Antibody substitutions against an archaeal cytosolic protein

The target is a cytosolic protein from Archaea, possibly one domain of it: MVDCNQEELKNKCACTYSSCSRRGKCCKCIEYHLSMNELPGCIFAKISKGAERSYNRSFKYFAKLVLDQ

Starting antibody Fv, with heavy (HC) and light (LC) chains each numbered sequentially: VH: EVQLLESGGGLVQPGGSLRLSCAASGFDFDWGLISWVRQAPGKGLEWVSSINSNGGRTVYADSVKGRFTISRDNSKNTLYLQMNSLRAEDTAVYYCARQGLGEIDEDDDEDVWGQGTTVTVSS VL: QAVLTQPASLSASPGASASLTCTLRSGDSIADFDIYWYQQKPGSPPQYLLRYDDDSVKQQGSGVPSRFSGSKDASANAGILLISGLQSEDEADYYCMIKHFPALVFGGGTKLTVL

Modelled complex:
Amino acid sequence: MVDCNQEELKNKCACTYSSCSRRGKCCKCIEYHLSMNELPGCIFAKISKGAERSYNRSFKYFAKLVLDQ
Amino acid sequence: EVQLLESGGGLVQPGGSLRLSCAASGFDFDWGLISWVRQAPGKGLEWVSSINSNGGRTVYADSVKGRFTISRDNSKNTLYLQMNSLRAEDTAVYYCARQGLGEIDEDDDEDVWGQGTTVTVSS
Amino acid sequence: QAVLTQPASLSASPGASASLTCTLRSGDSIADFDIYWYQQKPGSPPQYLLRYDDDSVKQQGSGVPSRFSGSKDASANAGILLISGLQSEDEADYYCMIKHFPALVFGGGTKLTVL
């Protein structure tokens, strides 16, 4: 059985939208963003602070960021 | 050449409607947030609305919620603002703007503003 | 609700420096935001000047002279636009902005007079 600790995930979340109702609920966050061809903010934070702060979550932007590294 | 060009402004009576357009050229239009920002005569800049790359997430200032609708058509490189139930306080120059994406080492990651289109709401 | 506060006006002499402040008045820390600065002259749209987070994360707008620079004053919870070597063409309105998702938040603007 997989046991995901929501409070731990909420504290580890690198997305700067701190009041987001999906914070700590990563499956909900993924579903929400995928429905718009987007990725969660924490994935952009892996690239840079500036990428996450842009609040552009699109697949296209992520691909450009990776190719420019 | 990177450009944003607004159109559709004009004189309208209170309670009326207008649709503003913003034509984008010279960059990837579906790259990031695009916003409407307005400026009343002699006043400061006021954010109105923003829309994400695919149009699925729209946000509005409290002063325009329920009256204004932002949209985009990426196939036409065009941003729209539908303004309904217009009031005198909506009188302003309306700018469209692409906000920079926050990447420090990208030359094309800087803010782009249009020249503005004037909306006058007057009896 | 986040609010950025700027002094309404500031005067300085040609050749001097002007320090324009932009104070964040919510429970948030200025350290968490990129500060955007714009210049606006009468009859013209705003012009992007620069963006500042820290000395390693910043951007100068295209064609903006290096005498324009950004910084932050953590004790005042404020962003700062420094204009050194003031010239008469620097007389303008100056706006700061932050991305306070989901909104963009602008300051009220500072009218800089060079006399």

All structures and outcomes here are model predictions, not laboratory measurements.

1. Q: HC leucine 101 rests against target Ser54 and Tyr61. What does leucine 101 to methionine do? A: Little change is expected, and the starting design stays the parent. Methionine keeps both contacts and reaches target Asn56, so either hydrophobic side chain seems to fit.

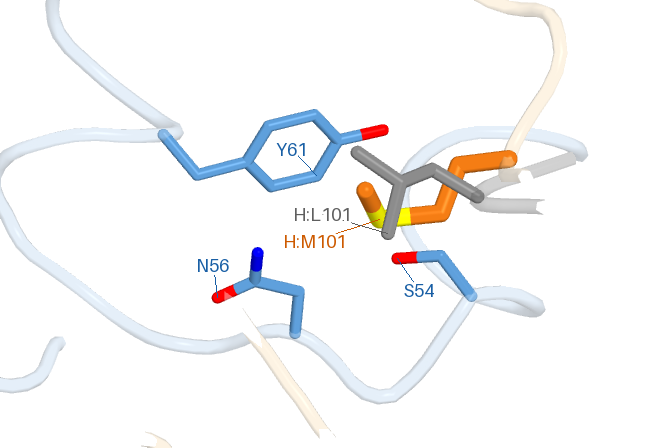
HC leucine 101 (gray) to methionine (orange), with target Ser54, Asn56 and Tyr61 (blue). Here and below, any dashes link polar atoms that lie close in one sampled model; some don't hold up in repeat predictions, and the text doesn't count them.

2. Q: HC Gly102 grazes target Gly50 and Ser54. How does glycine 102 to proline fare? A: It is expected to help greatly and becomes the parent. The ring settles against both residues, its backbone hydrogen-bonds to target Tyr61, and HC Asp105 gains a salt bridge to target Lys64. Proline probably stiffens the loop while filling space beside the target helix.

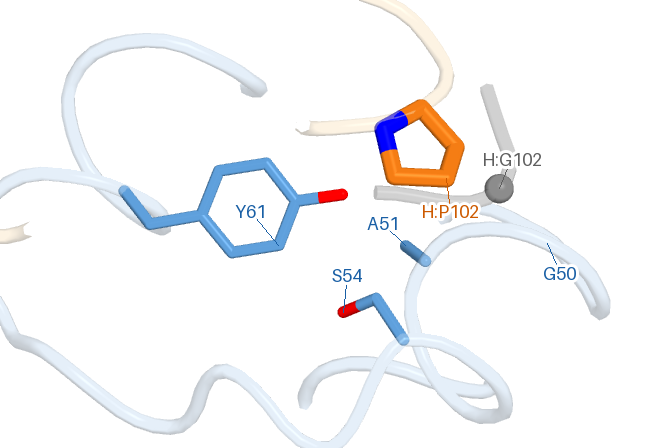
HC glycine 102 to proline, with target Gly50, Ala51, Ser54 and Tyr61.

3. Q: HC Asp105 pairs with target Lys64 but lies near target Asp68, while LC Asp34 pairs with target Arg53. What about HC aspartate 105 to tyrosine with LC aspartate 34 to glutamate? A: Together they are expected to hurt and are dropped. The tyrosine contacts target Asp68, but both salt bridges disappear. That loss may explain the result, although HC Glu106 takes over the lysine.

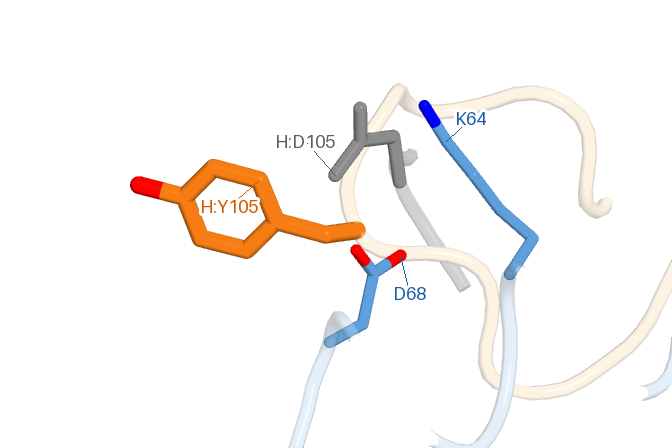
HC aspartate 105 to tyrosine, with target Lys64 and Asp68.

4. Q: LC Asp32 makes a backbone hydrogen bond to target Arg53. Does aspartate 32 to glutamate matter? A: The prediction is about level, so the parent stays. The bond persists, presumably because it does not depend on side-chain length.

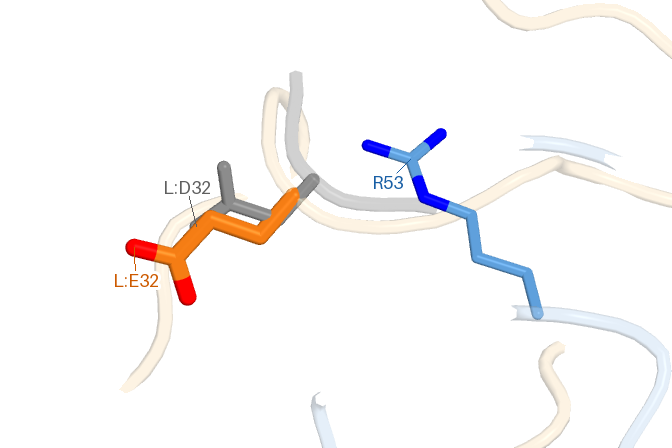
LC aspartate 32 to glutamate, with target Arg53.

5. Q: LC Phe101 lies against target Tyr17 and Tyr55. What follows from phenylalanine 101 to proline? A: This is expected to help and is carried forward. Proline keeps both tyrosine contacts, LC Pro102 meets target Tyr17, and LC Lys99 hydrogen-bonds to the backbone of target Ser54. The benefit may come from a loop shape that positions these neighbors better.

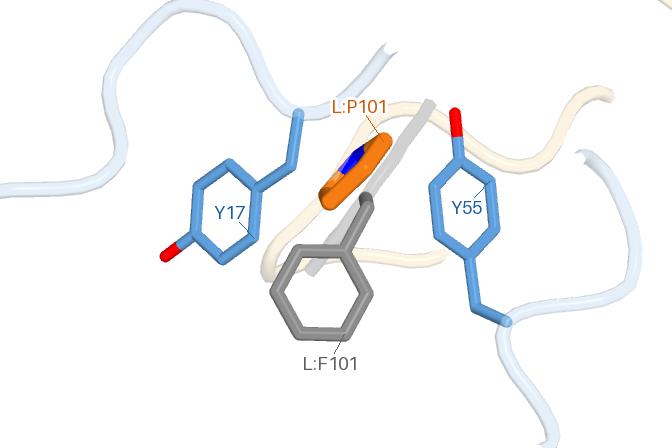
LC phenylalanine 101 to proline, with target Tyr17 and Tyr55.

6. Q: HC Glu103 hydrogen-bonds to target Ser48, and LC Pro101 touches target Tyr17 and Tyr55. How do HC glutamate 103 to glycine and LC proline 101 to histidine fare together? A: Expected to hurt, they are not kept. Histidine retains the tyrosine contacts, but the bond to target Ser48 goes, as does that between LC Lys99 and target Ser54. Either substitution could be responsible.

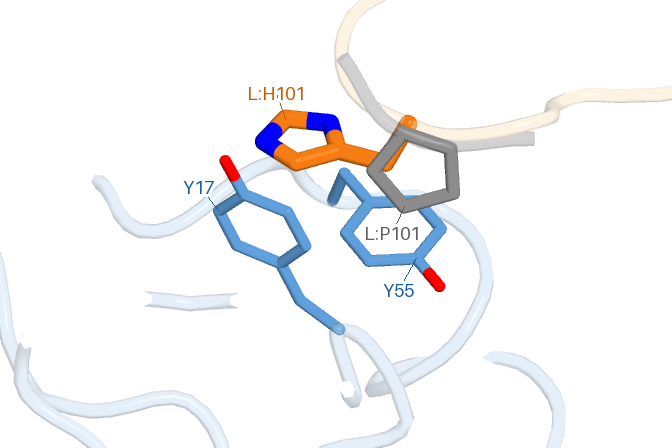
LC proline 101 to histidine, with target Tyr17 and Tyr55.

7. Q: What does HC glutamate 103 to aspartate do, given the glutamate's bond to target Ser48? A: It is expected to be roughly neutral, and the parent stands. The shorter acid makes the same bond, which suggests some latitude in reach.

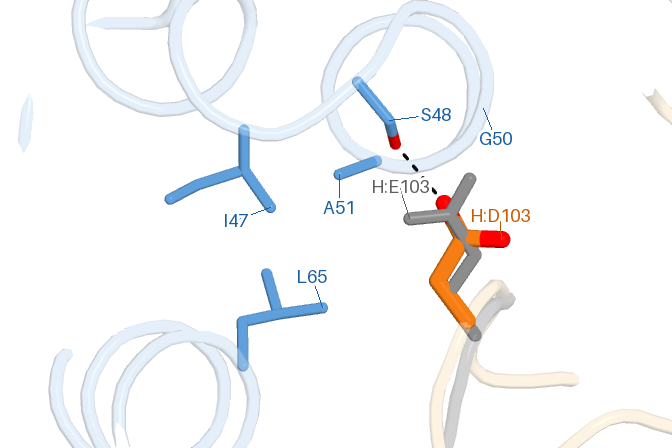
HC glutamate 103 to aspartate, with target Ile47, Ser48, Gly50, Ala51 and Leu65.

8. Q: HC Gly56 skims target Met36, and HC Leu101 now lies against target Asn56 and Tyr61. What comes of glycine 56 to tyrosine with leucine 101 to aspartate? A: The pair is expected to hurt badly and is discarded. Tyrosine leans on target Met36 and aspartate hydrogen-bonds to target Tyr61, while HC Pro102 loses contact with target Gly50. Burying a charge in leucine's place is probably costly, though replacing the glycine may contribute.

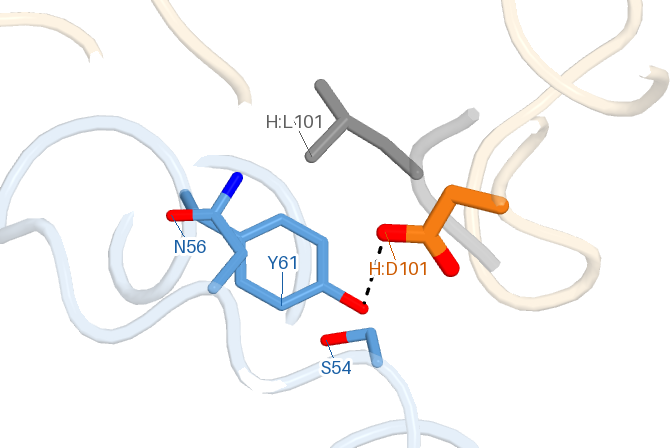
HC leucine 101 to aspartate, with target Ser54, Asn56 and Tyr61.

9. Q: HC Pro102 contacts target Gly50, Ser54 and Tyr61, and LC Pro102 touches target Tyr17. What about HC proline 102 to alanine with LC proline 102 to lysine? A: The parent stays, as this step is expected to hurt greatly. Lysine still touches target Tyr17, but alanine keeps only the backbone bond to target Tyr61. Lost packing and looser loops are plausible causes, with neither substitution isolated.

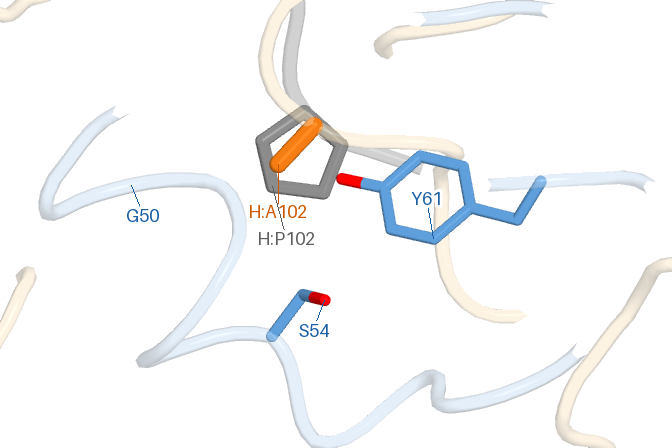
HC proline 102 to alanine, with target Gly50, Ser54 and Tyr61.

10. Q: HC Trp31 spans target Lys60, Tyr61 and Lys64, with a backbone bond to target Asn56. How does tryptophan 31 to glutamate compare? A: It comes out about even and is not adopted. Glutamate gives up target Tyr61 but gains a salt bridge to target Lys64 and a backbone bond to target Ser58. Polar gains seem to offset lost packing.

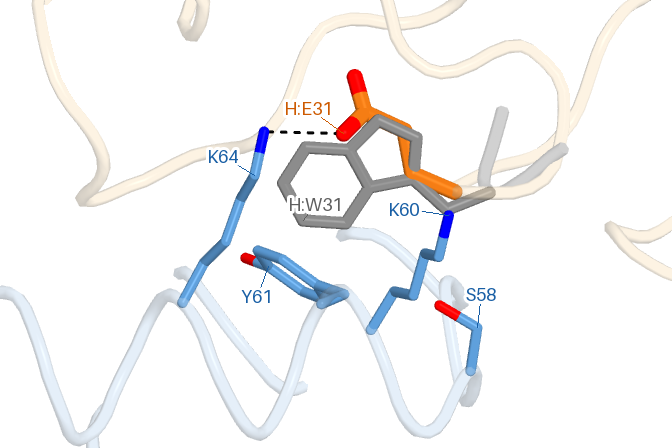
HC tryptophan 31 to glutamate, with target Ser58, Lys60, Tyr61 and Lys64.

11. Q: HC Leu33 sits against target Asn56. What does leucine 33 to isoleucine change? A: Little, by prediction, so leucine stays. Its isomer keeps the contact, probably because the two are so alike. HC Asp28 loses its salt bridge to target Lys60 without evident cost.

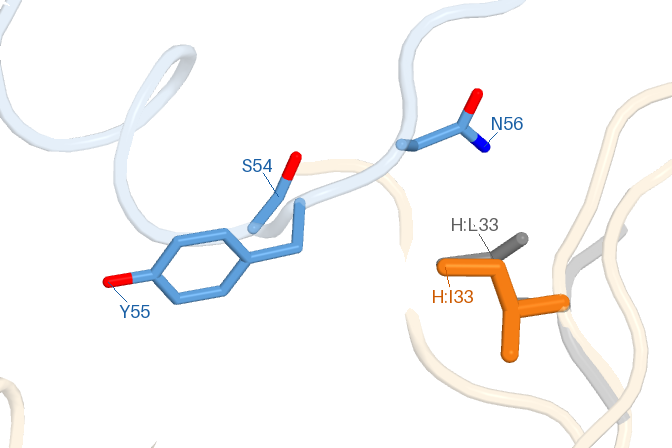
HC leucine 33 to isoleucine, with target Ser54, Tyr55 and Asn56.

12. Q: HC Ile104 nestles among target Tyr61, Lys64 and Leu65. What if isoleucine 104 to leucine accompanies HC leucine 33 to isoleucine, beside target Asn56? A: No real difference is expected, and neither is kept. Both positions hold their contacts, suggesting that hydrophobic bulk matters more than branching.

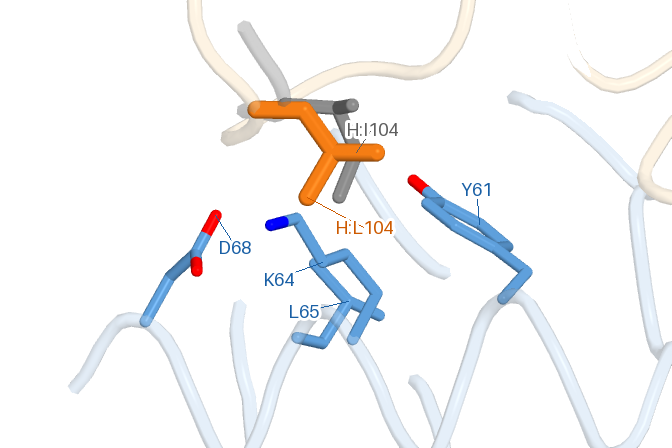
HC isoleucine 104 to leucine, with target Tyr61, Lys64, Leu65 and Asp68.

13. Q: HC Asp28 and Asp30 both form salt bridges with target Lys60. What results from aspartate 28 to glycine with aspartate 30 to arginine? A: This combination is expected to hurt and is set aside. Neither new residue holds a steady target contact. Since the HC Asp28 bridge looked dispensable in step 11, the likelier cost is removing both acids or adding a positive charge near the lysine.

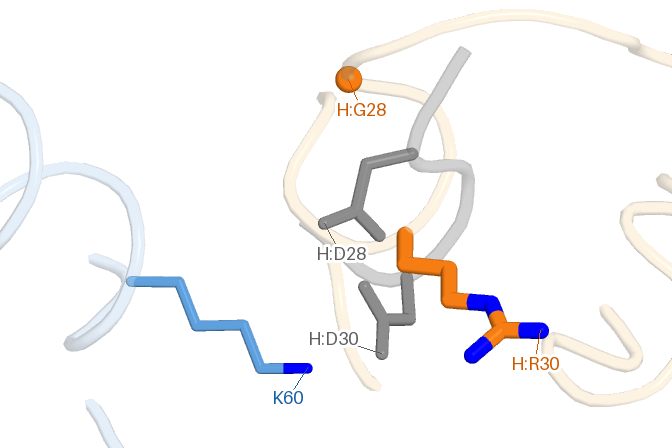
HC aspartate 30 to arginine and aspartate 28 to glycine, with target Lys60.

14. Q: HC Gly56 only brushes target Met36. How does glycine 56 to tryptophan fare alone? A: It is expected to hurt, so glycine remains. Tryptophan adds contact with target Ser35 and Met36, which does not explain the decline. The loop may need glycine's small size or backbone freedom.

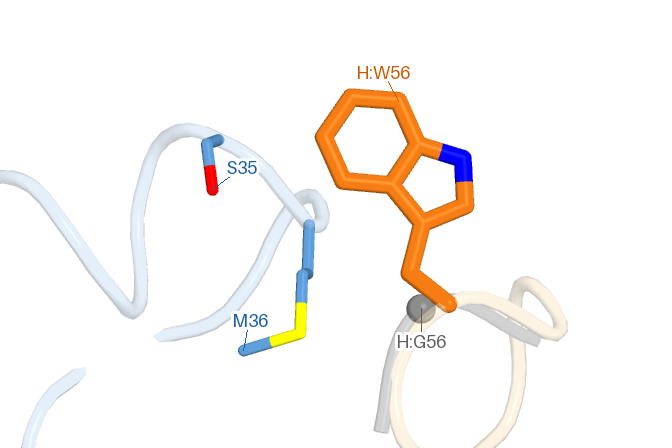
HC glycine 56 to tryptophan, with target Ser35 and Met36.

15. Q: LC Asp53 pairs with target Lys49 and Arg53. What about aspartate 53 to asparagine together with HC glycine 56 to glutamate, near target Met36? A: They are expected to hurt, leaving the parent in place. Glutamate rests on the methionine, while neutral asparagine forfeits both salt bridges. The lost charge and the lost glycine could each contribute.

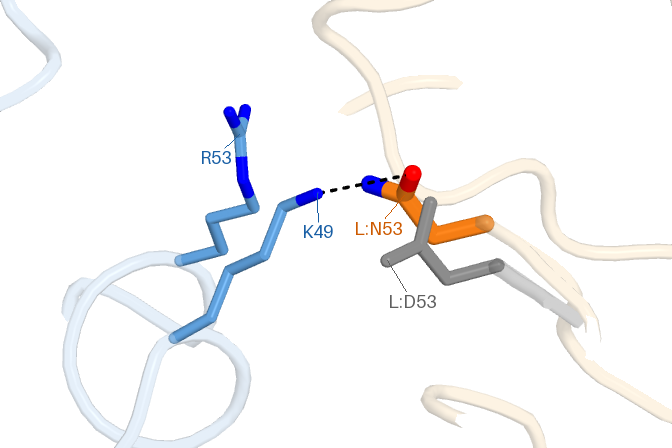
LC aspartate 53 to asparagine, with target Lys49 and Arg53.

16. Q: HC Gly32 grazes target Asn56, while HC Arg57 lies along target Met36 and pairs with target Glu38. What do glycine 32 to phenylalanine and arginine 57 to glycine do? A: They are expected to help, and both are kept. Phenylalanine scarcely reaches target Asn56, and the new glycine only skims target Tyr32 and Met36, with the salt bridge gone. The contacts do not explain the gain, and neither substitution can be credited alone.

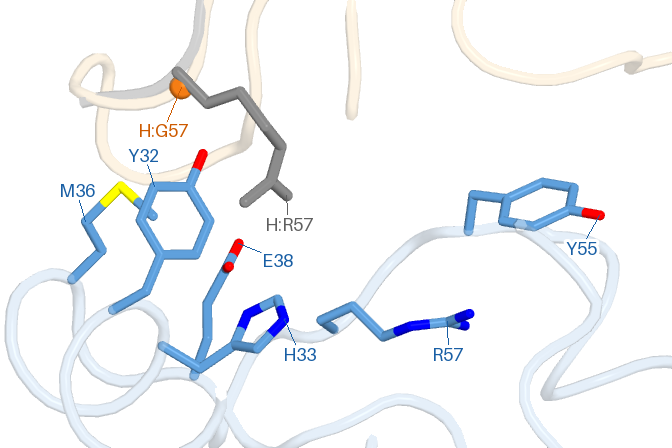
HC arginine 57 to glycine, with target Tyr32, His33, Met36, Glu38 and Tyr55.

The best design carries HC Phe32, Gly57 and Pro102 with LC Pro101, and is predicted to be far better than the start: VH: EVQLLESGGGLVQPGGSLRLSCAASGFDFDWFLISWVRQAPGKGLEWVSSINSNGGGTVYADSVKGRFTISRDNSKNTLYLQMNSLRAEDTAVYYCARQGLPEIDEDDDEDVWGQGTTVTVSS VL: QAVLTQPASLSASPGASASLTCTLRSGDSIADFDIYWYQQKPGSPPQYLLRYDDDSVKQQGSGVPSRFSGSKDASANAGILLISGLQSEDEADYYCMIKHPPALVFGGGTKLTVL

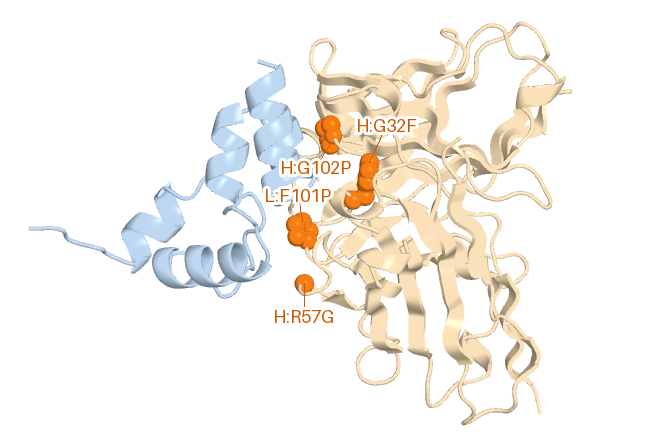
The final complex, with the target pale blue, the binder pale orange and side chains that differ from the start as orange spheres.

Against this target, the predictions favor compact, probably stiff loops at the center: proline at HC 102 against target Gly50 and Ser54, and at LC 101 against target Tyr17 and Tyr55. Hydrophobic side chains at HC 101 and 104 cover target Tyr61, with some freedom of shape, and either acid at HC 103 can bond to target Ser48.

Around that center, the favored designs keep acids facing the target's positive charges: HC Asp30 at target Lys60, HC Asp105 at target Lys64, LC Asp34 at target Arg53, and LC Asp53 at target Lys49 and Arg53. Support for these comes from paired substitutions, as it does for HC Phe32 with Gly57. The predictions argue against replacing HC Gly56 and, less directly, against a charge at HC 101 or removing the interface prolines. Added contact alone does not reliably improve a design.